Antibody substitutions at the surface of a bacterial DNA alkylation repair protein

The target, from a bacterial DNA alkylation repair protein: MTLDDVLAQLEKAGSAQTRKTYGRHGITSPMFGVSYAVLGKLVKTIKVDQALAEALWATGNHDARILATPVP

The starting antibody Fv: VH: QVQLQQSGAELSKPGASVKMSCKASGYSFIYNFMHWIKQRPGQGLEWIGYIIPLEGLIEYNQNFKDKATLTADKSSSTAYMELSSLTSEDSAVYYCARDDDILDYWGQGTTLTVSS VL: DIQLTQSPSSLAVSAGDNVTMSCKSSQSLYDSEDDINYLAWYQQKPGQSPKLLIYWASNRYSGVPDRFTGSGSGTDFTLTISRVQVEDLAIYYCHQGADYSTFGGGTKLEIK

In silico complex, binder last:
């Protein structure tokens, strides 16, 4: 998947409720507001290679950075 | 199959501390909030707070911020709650519950009895 | 702080009856951007953990019989149980996740 395809999926999955929750934790990064439950499912369906991970991280977007972070 | 297995019943004295556990299996522990809920005998449900295991972020009900401490161990898929300065008001059943955008799975509960 | 007020506090009915119970919120639980009411209903049978019945006001959770129906929006919500059965003996709690987390005081359902 391209960076633009992933960002479109993240935007569609964002919610006002999740942005409110993240804001209470002082997260000031740009975000769509994708819940961790949804991000965890997206990690399993989106194959994030090293190049895509670097591109996602470079956006500065909170949701994209969670996808870019390797998890064991 | 999602399971939340809580630690066994606790009997404690006033002024002590207790740490109880909630071991998760059957799902990806680090991507779901874990909530803790208190229920005193014959009373309703009271939300204590949650932890986000991936980030270690925690939110408390204001009434519990000086009472409860939430932690998580990602390697063992286990959430913990420590209650300090115990009083008889802390005698209750304590539940952990998984947040998959809704609280869909609950542990069996840990009964705490604080007696003088 | 969002408060949830449930009514009645208890009721007793015969098996086969239809039952309606209310949950009223001090603030709207509806988010217009998400188009979601952040209200859920839980069932707690004697000696058991709470179990999810209804989420987002009207969505039945997997495995929940269709005789359980959630309705309402904003500040006023209803749980209806049609053709009540003996195993429906429980306390029913509403829950809001719109601002932090709050449970209602519960409605106890007894079967005569």
């Amino acid at each position: 998947m391209t960076l633009d395809d992933v960002l479109a999926q993240l935007e569609k999955a964002g919610s006002a409720q999740t942005r409110k929750t993240y804001g209470r934790h002082g997260i000031t990064s740009p975000m769509f507001g994708v819940s961790y439950a949804v991000l965890g499912k997206l990690v399993k369906t989106i194959k994030v290679d090293q190049a895509l991970a670097e591109a996602l991280w470079a956006t500065g977007n909170h949701d994209a950075r969670i996808l870019a972070t390797p998890v064991p | 199959q999602v399971q939340l297995q809580q630690s066994g019943a606790e009997l404690s004295k006033p002024g002590a501390s207790v740490k109880m556990s909630c071991k998760a299996s059957g799902y990806s522990f680090i991507y779901n909030f874990m909530h803790w809920i208190k229920q005193r005998p014959g009373q309703g449900l009271e939300w204590i707070g949650y932890i986000i295991p991936l980030e270690g972020l925690i939110e408390y009900n204001q009434n519990f911020k000086d009472k409860a401490t939430l932690t998580a161990d990602k390697s063992s898929s286990t959430a913990y709650m420590e209650l300090s300065s115990l009083t008889s008001e802390d005698s209750a059943v304590y539940y952990c519950a998984r947040d998959d955008d809704i609280l869909d799975y609950w542990g069996q509960g840990t009964t705490l009895t604080v007696s003088s | 702080d969002i408060q949830l007020t449930q009514s009645p506090s208890s009721l007793a009915v015969s098996a086969g009856d239809n039952v309606t119970m209310s949950c009223k919120s001090s603030q709207s639980l509806y988010d217009s951007e998400d188009d979601i009411n952040y209200l859920a209903w839980y069932q707690q049978k004697p000696g058991q953990s709470p179990k999810l019945l209804i989420y987002w006001a009207s969505n039945r959770y997997s495995g929940v019989p269709d005789r359980f129906t959630g309705s309402g929006s904003g500040t006023d919500f209803t749980l209806t149980i049609s053709r009540v059965q003996v195993e429906d003996l429980a306390i029913y709690y509403c829950h809001q996740g719109a601002d932090y987390s709050t449970f209602g005081g519960g409605t106890k359902l007894e079967i005569k």

HC and LC mark the antibody's heavy and light chains, each numbered sequentially, and residues without either prefix belong to the target. The site is largely helical. The HC loops meet Tyr36, His25, Ile66 and Val71, the LC loops cover Ser15 to Lys20, and both chains reach Arg24.

All structures and outcomes here are computed rather than measured, with each substitution's effect inferred from how a prediction model rates the interface. Each design is made from, and compared with, the best so far, called the reference.

The first design, HC L54Y with LC D34E, ranks far lower than the start. HC Leu54 normally rests against Tyr36 and Ile66, while LC Asp34 hydrogen-bonds to the backbone of Ala16 and Gln17. The larger replacements may fit poorly, but the model cannot place this variant reliably, so its contacts are unknown.

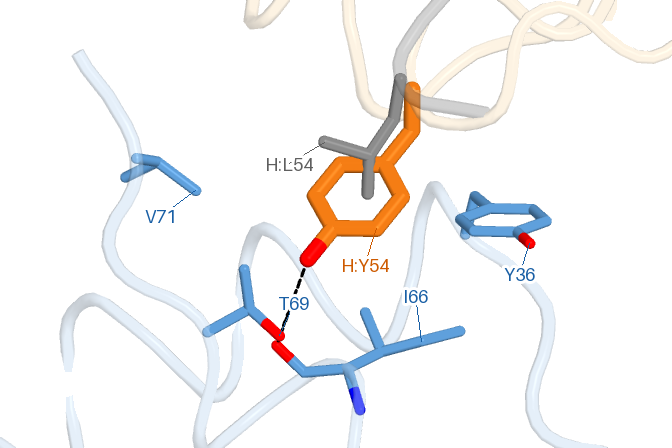
HC L54Y near Tyr36, Ile66 and Val71, with the old side chain gray, the new one orange and target residues blue. Here and below, any dashes link polar atoms that lie close in one sampled model; the text follows the consensus of the predictions, so the two can differ.

With LC Y38S and LC Y100S, predicted binding is much weaker. The tyrosines lie against Gln17 and Arg24 respectively, which the short serines hardly reach. Salt bridges from HC Asp100 to Lys41 and LC Asp99 to Lys20 also disappear, and a new hydrogen bond from HC Glu55 to His62 does not compensate.

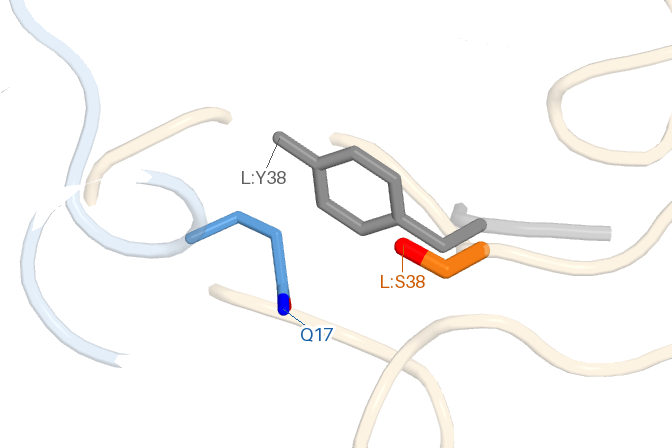
LC Y38S beside Gln17.

Combining HC I30V and HC Y50L gives a far poorer predicted binder, with no dependable arrangement on the target. Valine shortens the side chain that meets Val71, and leucine lacks the ring and hydroxyl with which HC Tyr50 contacts and hydrogen-bonds to His25. Either loss could matter.

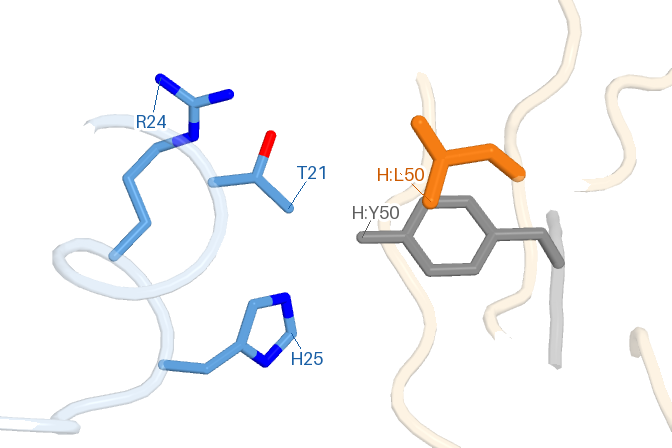
HC Y50L with Thr21, Arg24 and His25.

The design carrying HC L57Y and HC D100Y ranks far lower. HC Leu57 ordinarily touches His25, and HC Asp100 pairs with Lys41. Neutral tyrosine cannot supply that salt bridge, a plausible cost, although the new complex is too uncertain to check.

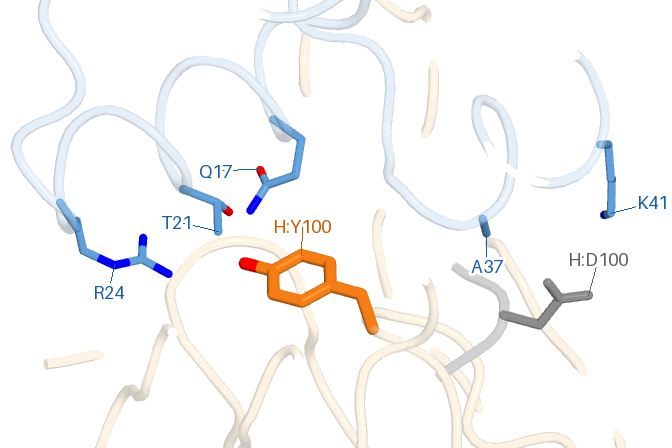
HC D100Y laid onto the reference pose, with Gln17, Ala37 and Lys41.

The modelled interaction gets much weaker with HC Y50W and HC L57S. Both original residues contact His25, so enlarging one and shrinking the other may spoil the fit around that ring. No trustworthy placement emerges.

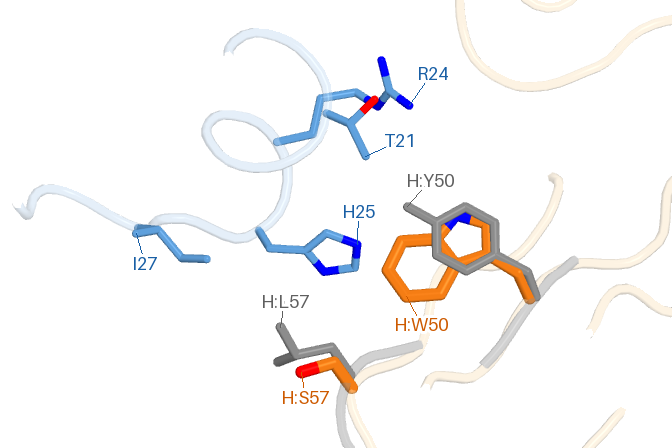
HC Y50W and HC L57S laid onto the reference pose, near Arg24, His25 and Ile27.

HC L54V plus HC L57Y is predicted to bind far more weakly. Valine keeps the Tyr36 contact but loses Ile66, suggesting that leucine's extra reach is useful. The new tyrosine still meets His25, yet nearby HC Glu59 loses its salt bridge to Arg24.

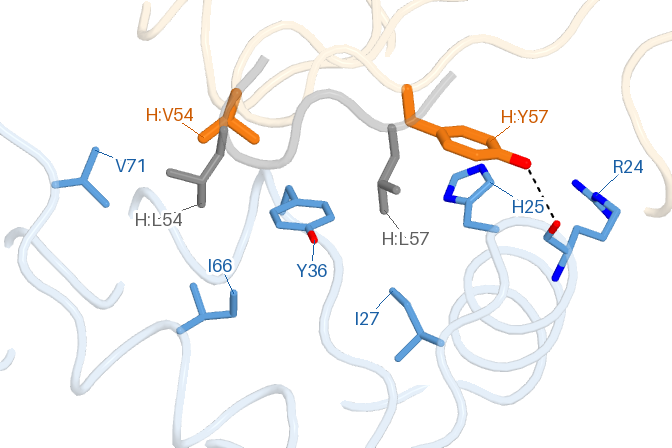
HC L57Y and HC L54V among Arg24, His25, Tyr36 and Ile66.

Pairing HC I58T with LC D34P ranks far lower. HC position 58 only grazes His25 with either residue. Proline retains contact with Ser15 but loses the aspartate's hydrogen bonds to the Ala16 and Gln17 backbone. LC Asp31 and LC Glu33 form bonds there instead, while the HC loses some packing against Thr21 and His25.

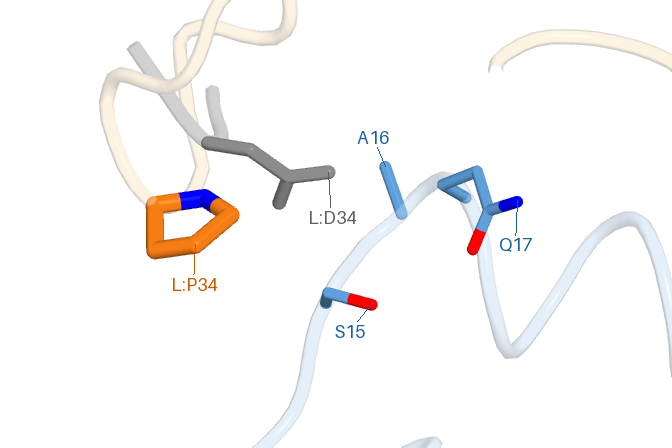
LC D34P beside Ser15, Ala16 and Gln17.

At the same positions, HC I58P and LC D34S make predicted binding much weaker and leave the docking unresolved. Proline may distort the HC loop, and serine may be too short to reproduce the backbone bonds of LC Asp34.

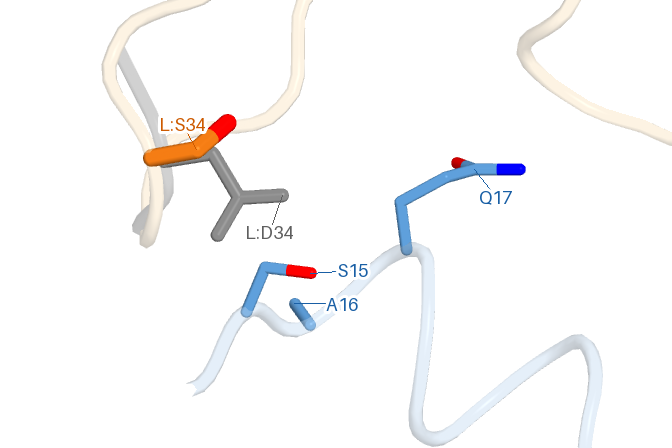
LC D34S laid onto the reference pose, with Ser15, Ala16 and Gln17.

HC Y50I together with LC Y100W is a far poorer predicted binder. Isoleucine's side chain cannot hydrogen-bond to His25, and tryptophan puts a larger ring where LC Tyr100 lies along Arg24. Without a reliable structure, both remain only possible causes.

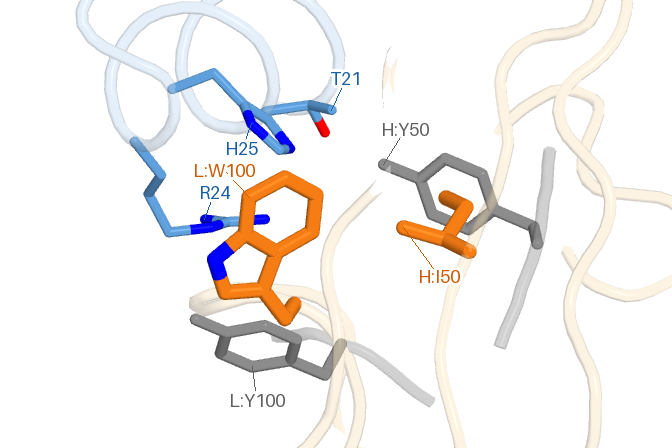
LC Y100W and HC Y50I around Thr21, Arg24 and His25.

Next, HC L57Y and LC Y38A rank far lower, and the model settles on no clear complex. Alanine removes the ring that covers Gln17, while tyrosine adds bulk beside His25. Each design containing HC L57Y has fared badly, but always alongside another substitution.

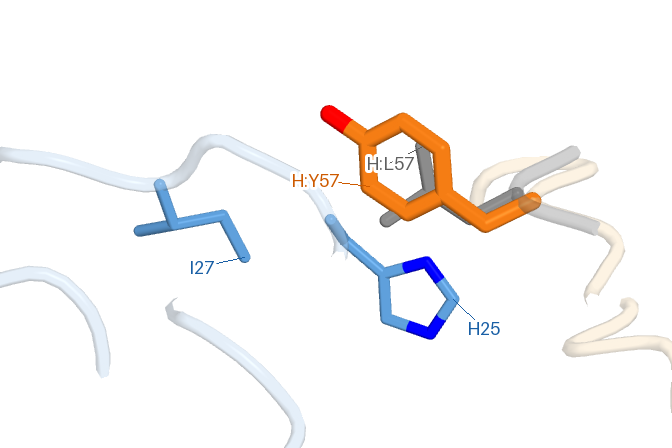
HC L57Y near His25 and Ile27.

With HC F33H and LC Y38G, the modelled interaction gets far weaker. Histidine makes the ring against Thr21 and Tyr36 more polar, and glycine leaves no side chain to meet Gln17. The resulting contacts cannot be read with confidence.

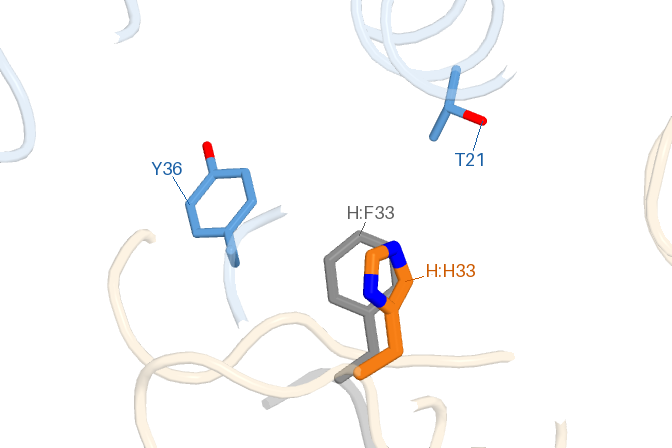
HC F33H with Thr21 and Tyr36.

The design with LC D34N and LC Y38T is predicted to bind much more weakly, in an uncertain orientation. Asparagine keeps aspartate's shape but not its charge, which generally suits backbone amides at the start of a helix, as at Ala16 and Gln17. Losing the tyrosine ring against Gln17 could equally be responsible.

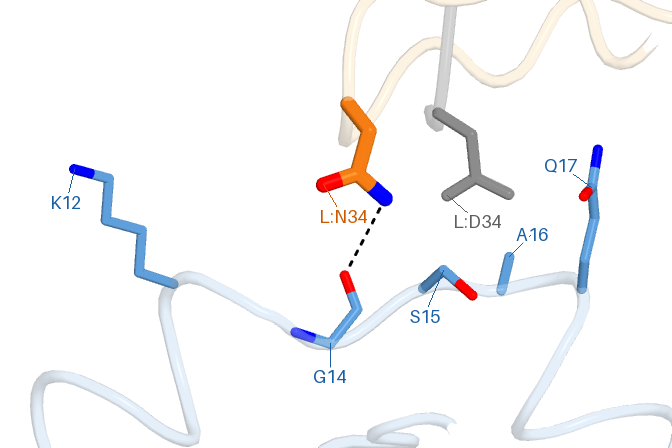
LC D34N near Ser15, Ala16 and Gln17.

Introducing HC D100W and HC D101F produces a far lower-ranking design with no credible pose. The aspartates provide a salt bridge to Lys41 and a hydrogen bond to Ser35 respectively, and large aromatic groups probably suit these polar partners poorly.

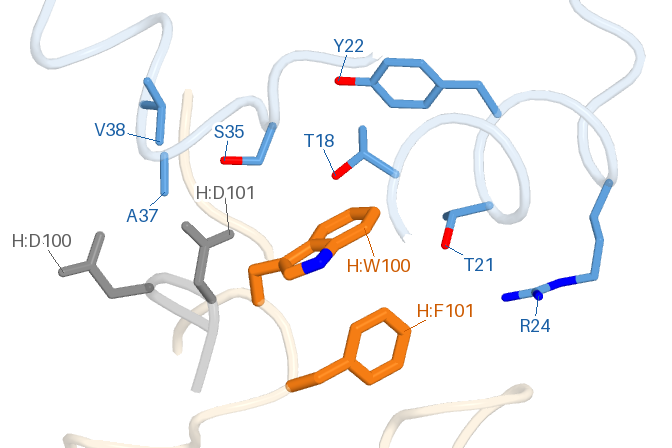
HC D100W and HC D101F laid onto the reference pose, near Tyr22, Ser35 and Ala37.

Predicted binding is much weaker for HC L57I with HC D101N. Isoleucine moves a branch point beside His25, and asparagine neutralizes the partner of Ser35 while remaining able to hydrogen-bond. The model yields no dependable contacts to explain so large a drop.

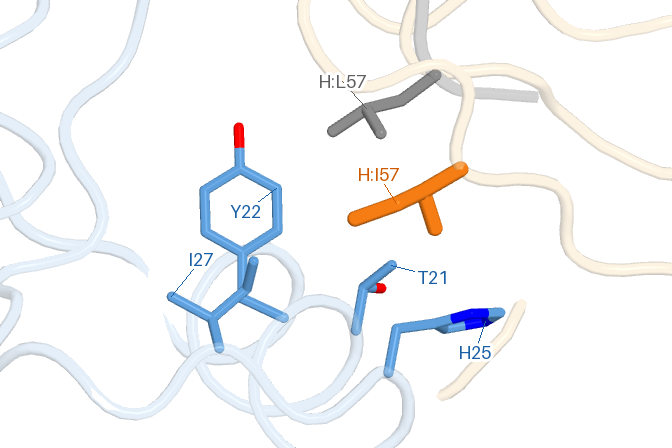
HC L57I with Thr21, His25 and Ile27.

HC Y50N with LC G97T ranks higher than the start and becomes the reference. Asparagine keeps the hydrogen bond to His25 with less bulk, while HC Phe33 and HC Glu59 now lie against that histidine and HC Leu57 reaches Ile27. LC Thr97 retains glycine's backbone bond to Gln17 and adds a side-chain bond. In exchange, LC Ala98 loses its backbone bonds to Gln17 and Lys20, and HC Phe33 leaves Thr21. Small polar groups may suit both positions, but their contributions cannot be separated.

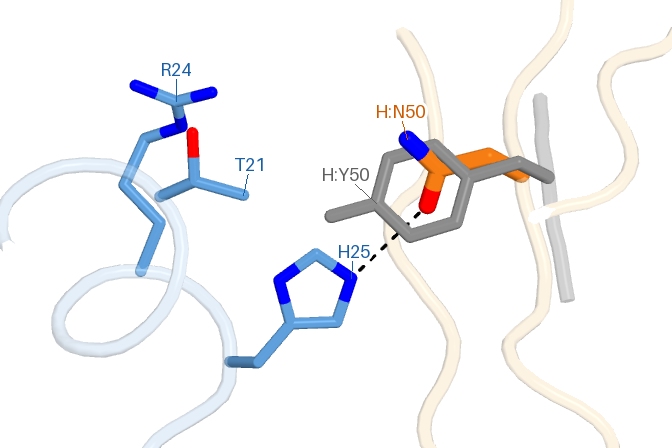
HC Y50N beside Thr21, Arg24 and His25.

Adding HC I30L and HC D99E to this reference gives a poorer predicted binder. Leucine only brushes Val71 and Pro72, where isoleucine sits firmly against Val71. HC position 99 loses its marginal contact with Ala37, and neighbouring HC Asp100 loses the Lys41 salt bridge. Extra packing by HC Tyr31 and HC Phe33 apparently does not offset this.

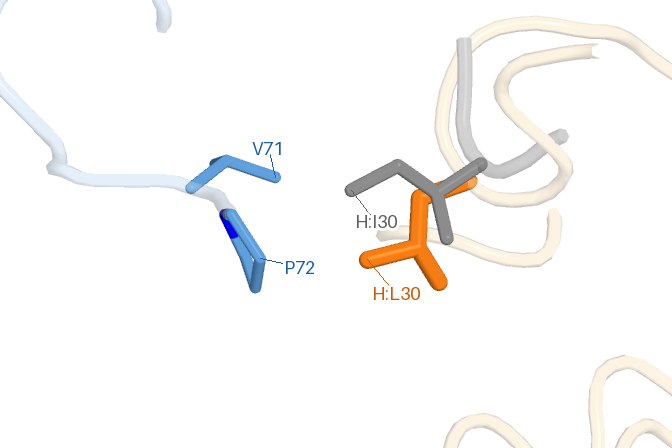
HC I30L near Val71 and Pro72.

With HC L57F and LC D99E, the antibody is predicted to bind more tightly, and both substitutions join the reference. Phenylalanine keeps His25 and Ile27 and also reaches Tyr36, while HC Tyr31 gains a hydrogen bond to the Val71 backbone. LC Glu99 has no lasting target contact, giving up the aspartate's salt bridges to Lys20 and Arg24, and HC Asn50 and HC Phe33 lose their hold on His25. Broader aromatic packing plausibly outweighs these losses, though neither substitution is tested alone.

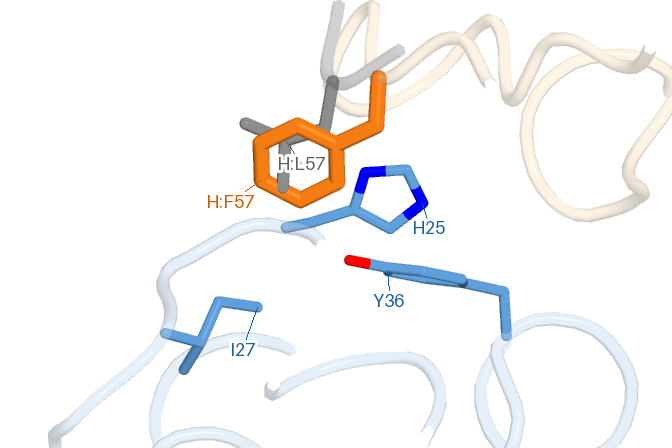
HC L57F among His25, Ile27 and Tyr36.

HC L54N with LC E33R ranks far below this reference. Asparagine loses Ile66 and scarcely meets Tyr36. Arginine replaces a salt bridge to Arg19 with a nearby like charge, probably repulsive despite a new hydrogen bond to the Met31 backbone. The antibody shifts, with HC Ile30 leaving Val71 and HC Tyr31 leaving Gly40 and Val43.

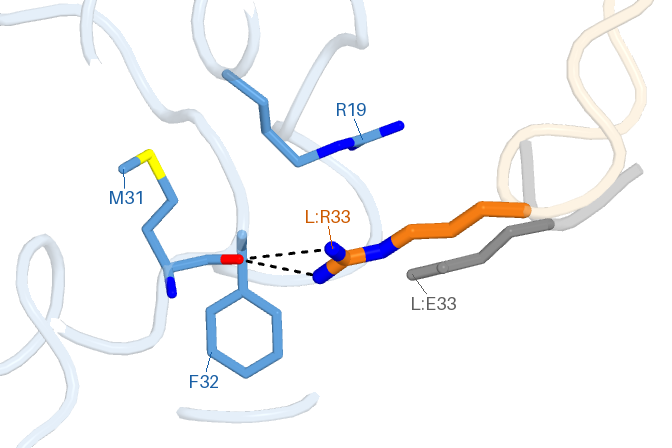
LC E33R near Arg19, Met31 and Phe32, with the old binder laid onto the new pose.

The best design overall carries HC Y50N, HC L57F, LC G97T and LC D99E. It ranks higher than the start, and its interface is confidently predicted.

Its sequence: VH: QVQLQQSGAELSKPGASVKMSCKASGYSFIYNFMHWIKQRPGQGLEWIGNIIPLEGFIEYNQNFKDKATLTADKSSSTAYMELSSLTSEDSAVYYCARDDDILDYWGQGTTLTVSS VL: DIQLTQSPSSLAVSAGDNVTMSCKSSQSLYDSEDDINYLAWYQQKPGQSPKLLIYWASNRYSGVPDRFTGSGSGTDFTLTISRVQVEDLAIYYCHQTAEYSTFGGGTKLEIK

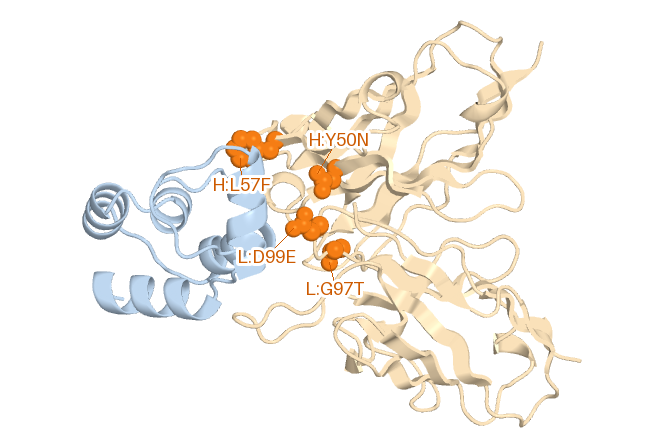
The final complex, with the target pale blue, the binder pale orange and side chains that differ from the start as orange spheres.

For this target, the predictions favor a hydrophobic centre bordered by acidic residues. HC Phe33, HC Ile52 and HC Leu54 gather around Tyr36, with the leucine also reaching Ile66, and HC Phe57 spans Tyr36, His25 and Ile27. HC Ile30 covers Val71, and HC Tyr31 lies against Gly40 and Val43. Around them, HC Glu59 pairs with Arg24, HC Asp100 with Lys41, LC Glu33 with Arg19 and, in the final design, LC Asp31 with Lys20.

The predictions also favor keeping LC Asp34 at the Ala16 and Gln17 backbone, HC Asp101 at Ser35, and LC Tyr38 and LC Tyr100 against Gln17 and Arg24. Small polar residues are accommodated at HC position 50 and LC position 97, and the salt bridges of LC position 99 appear dispensable. Because substitutions come in pairs, the warnings are provisional: avoid a positive charge facing Arg19, shrinking those LC tyrosines, and replacing HC Leu54, LC Asp34, HC Asp100 or HC Asp101, even with residues that look similar.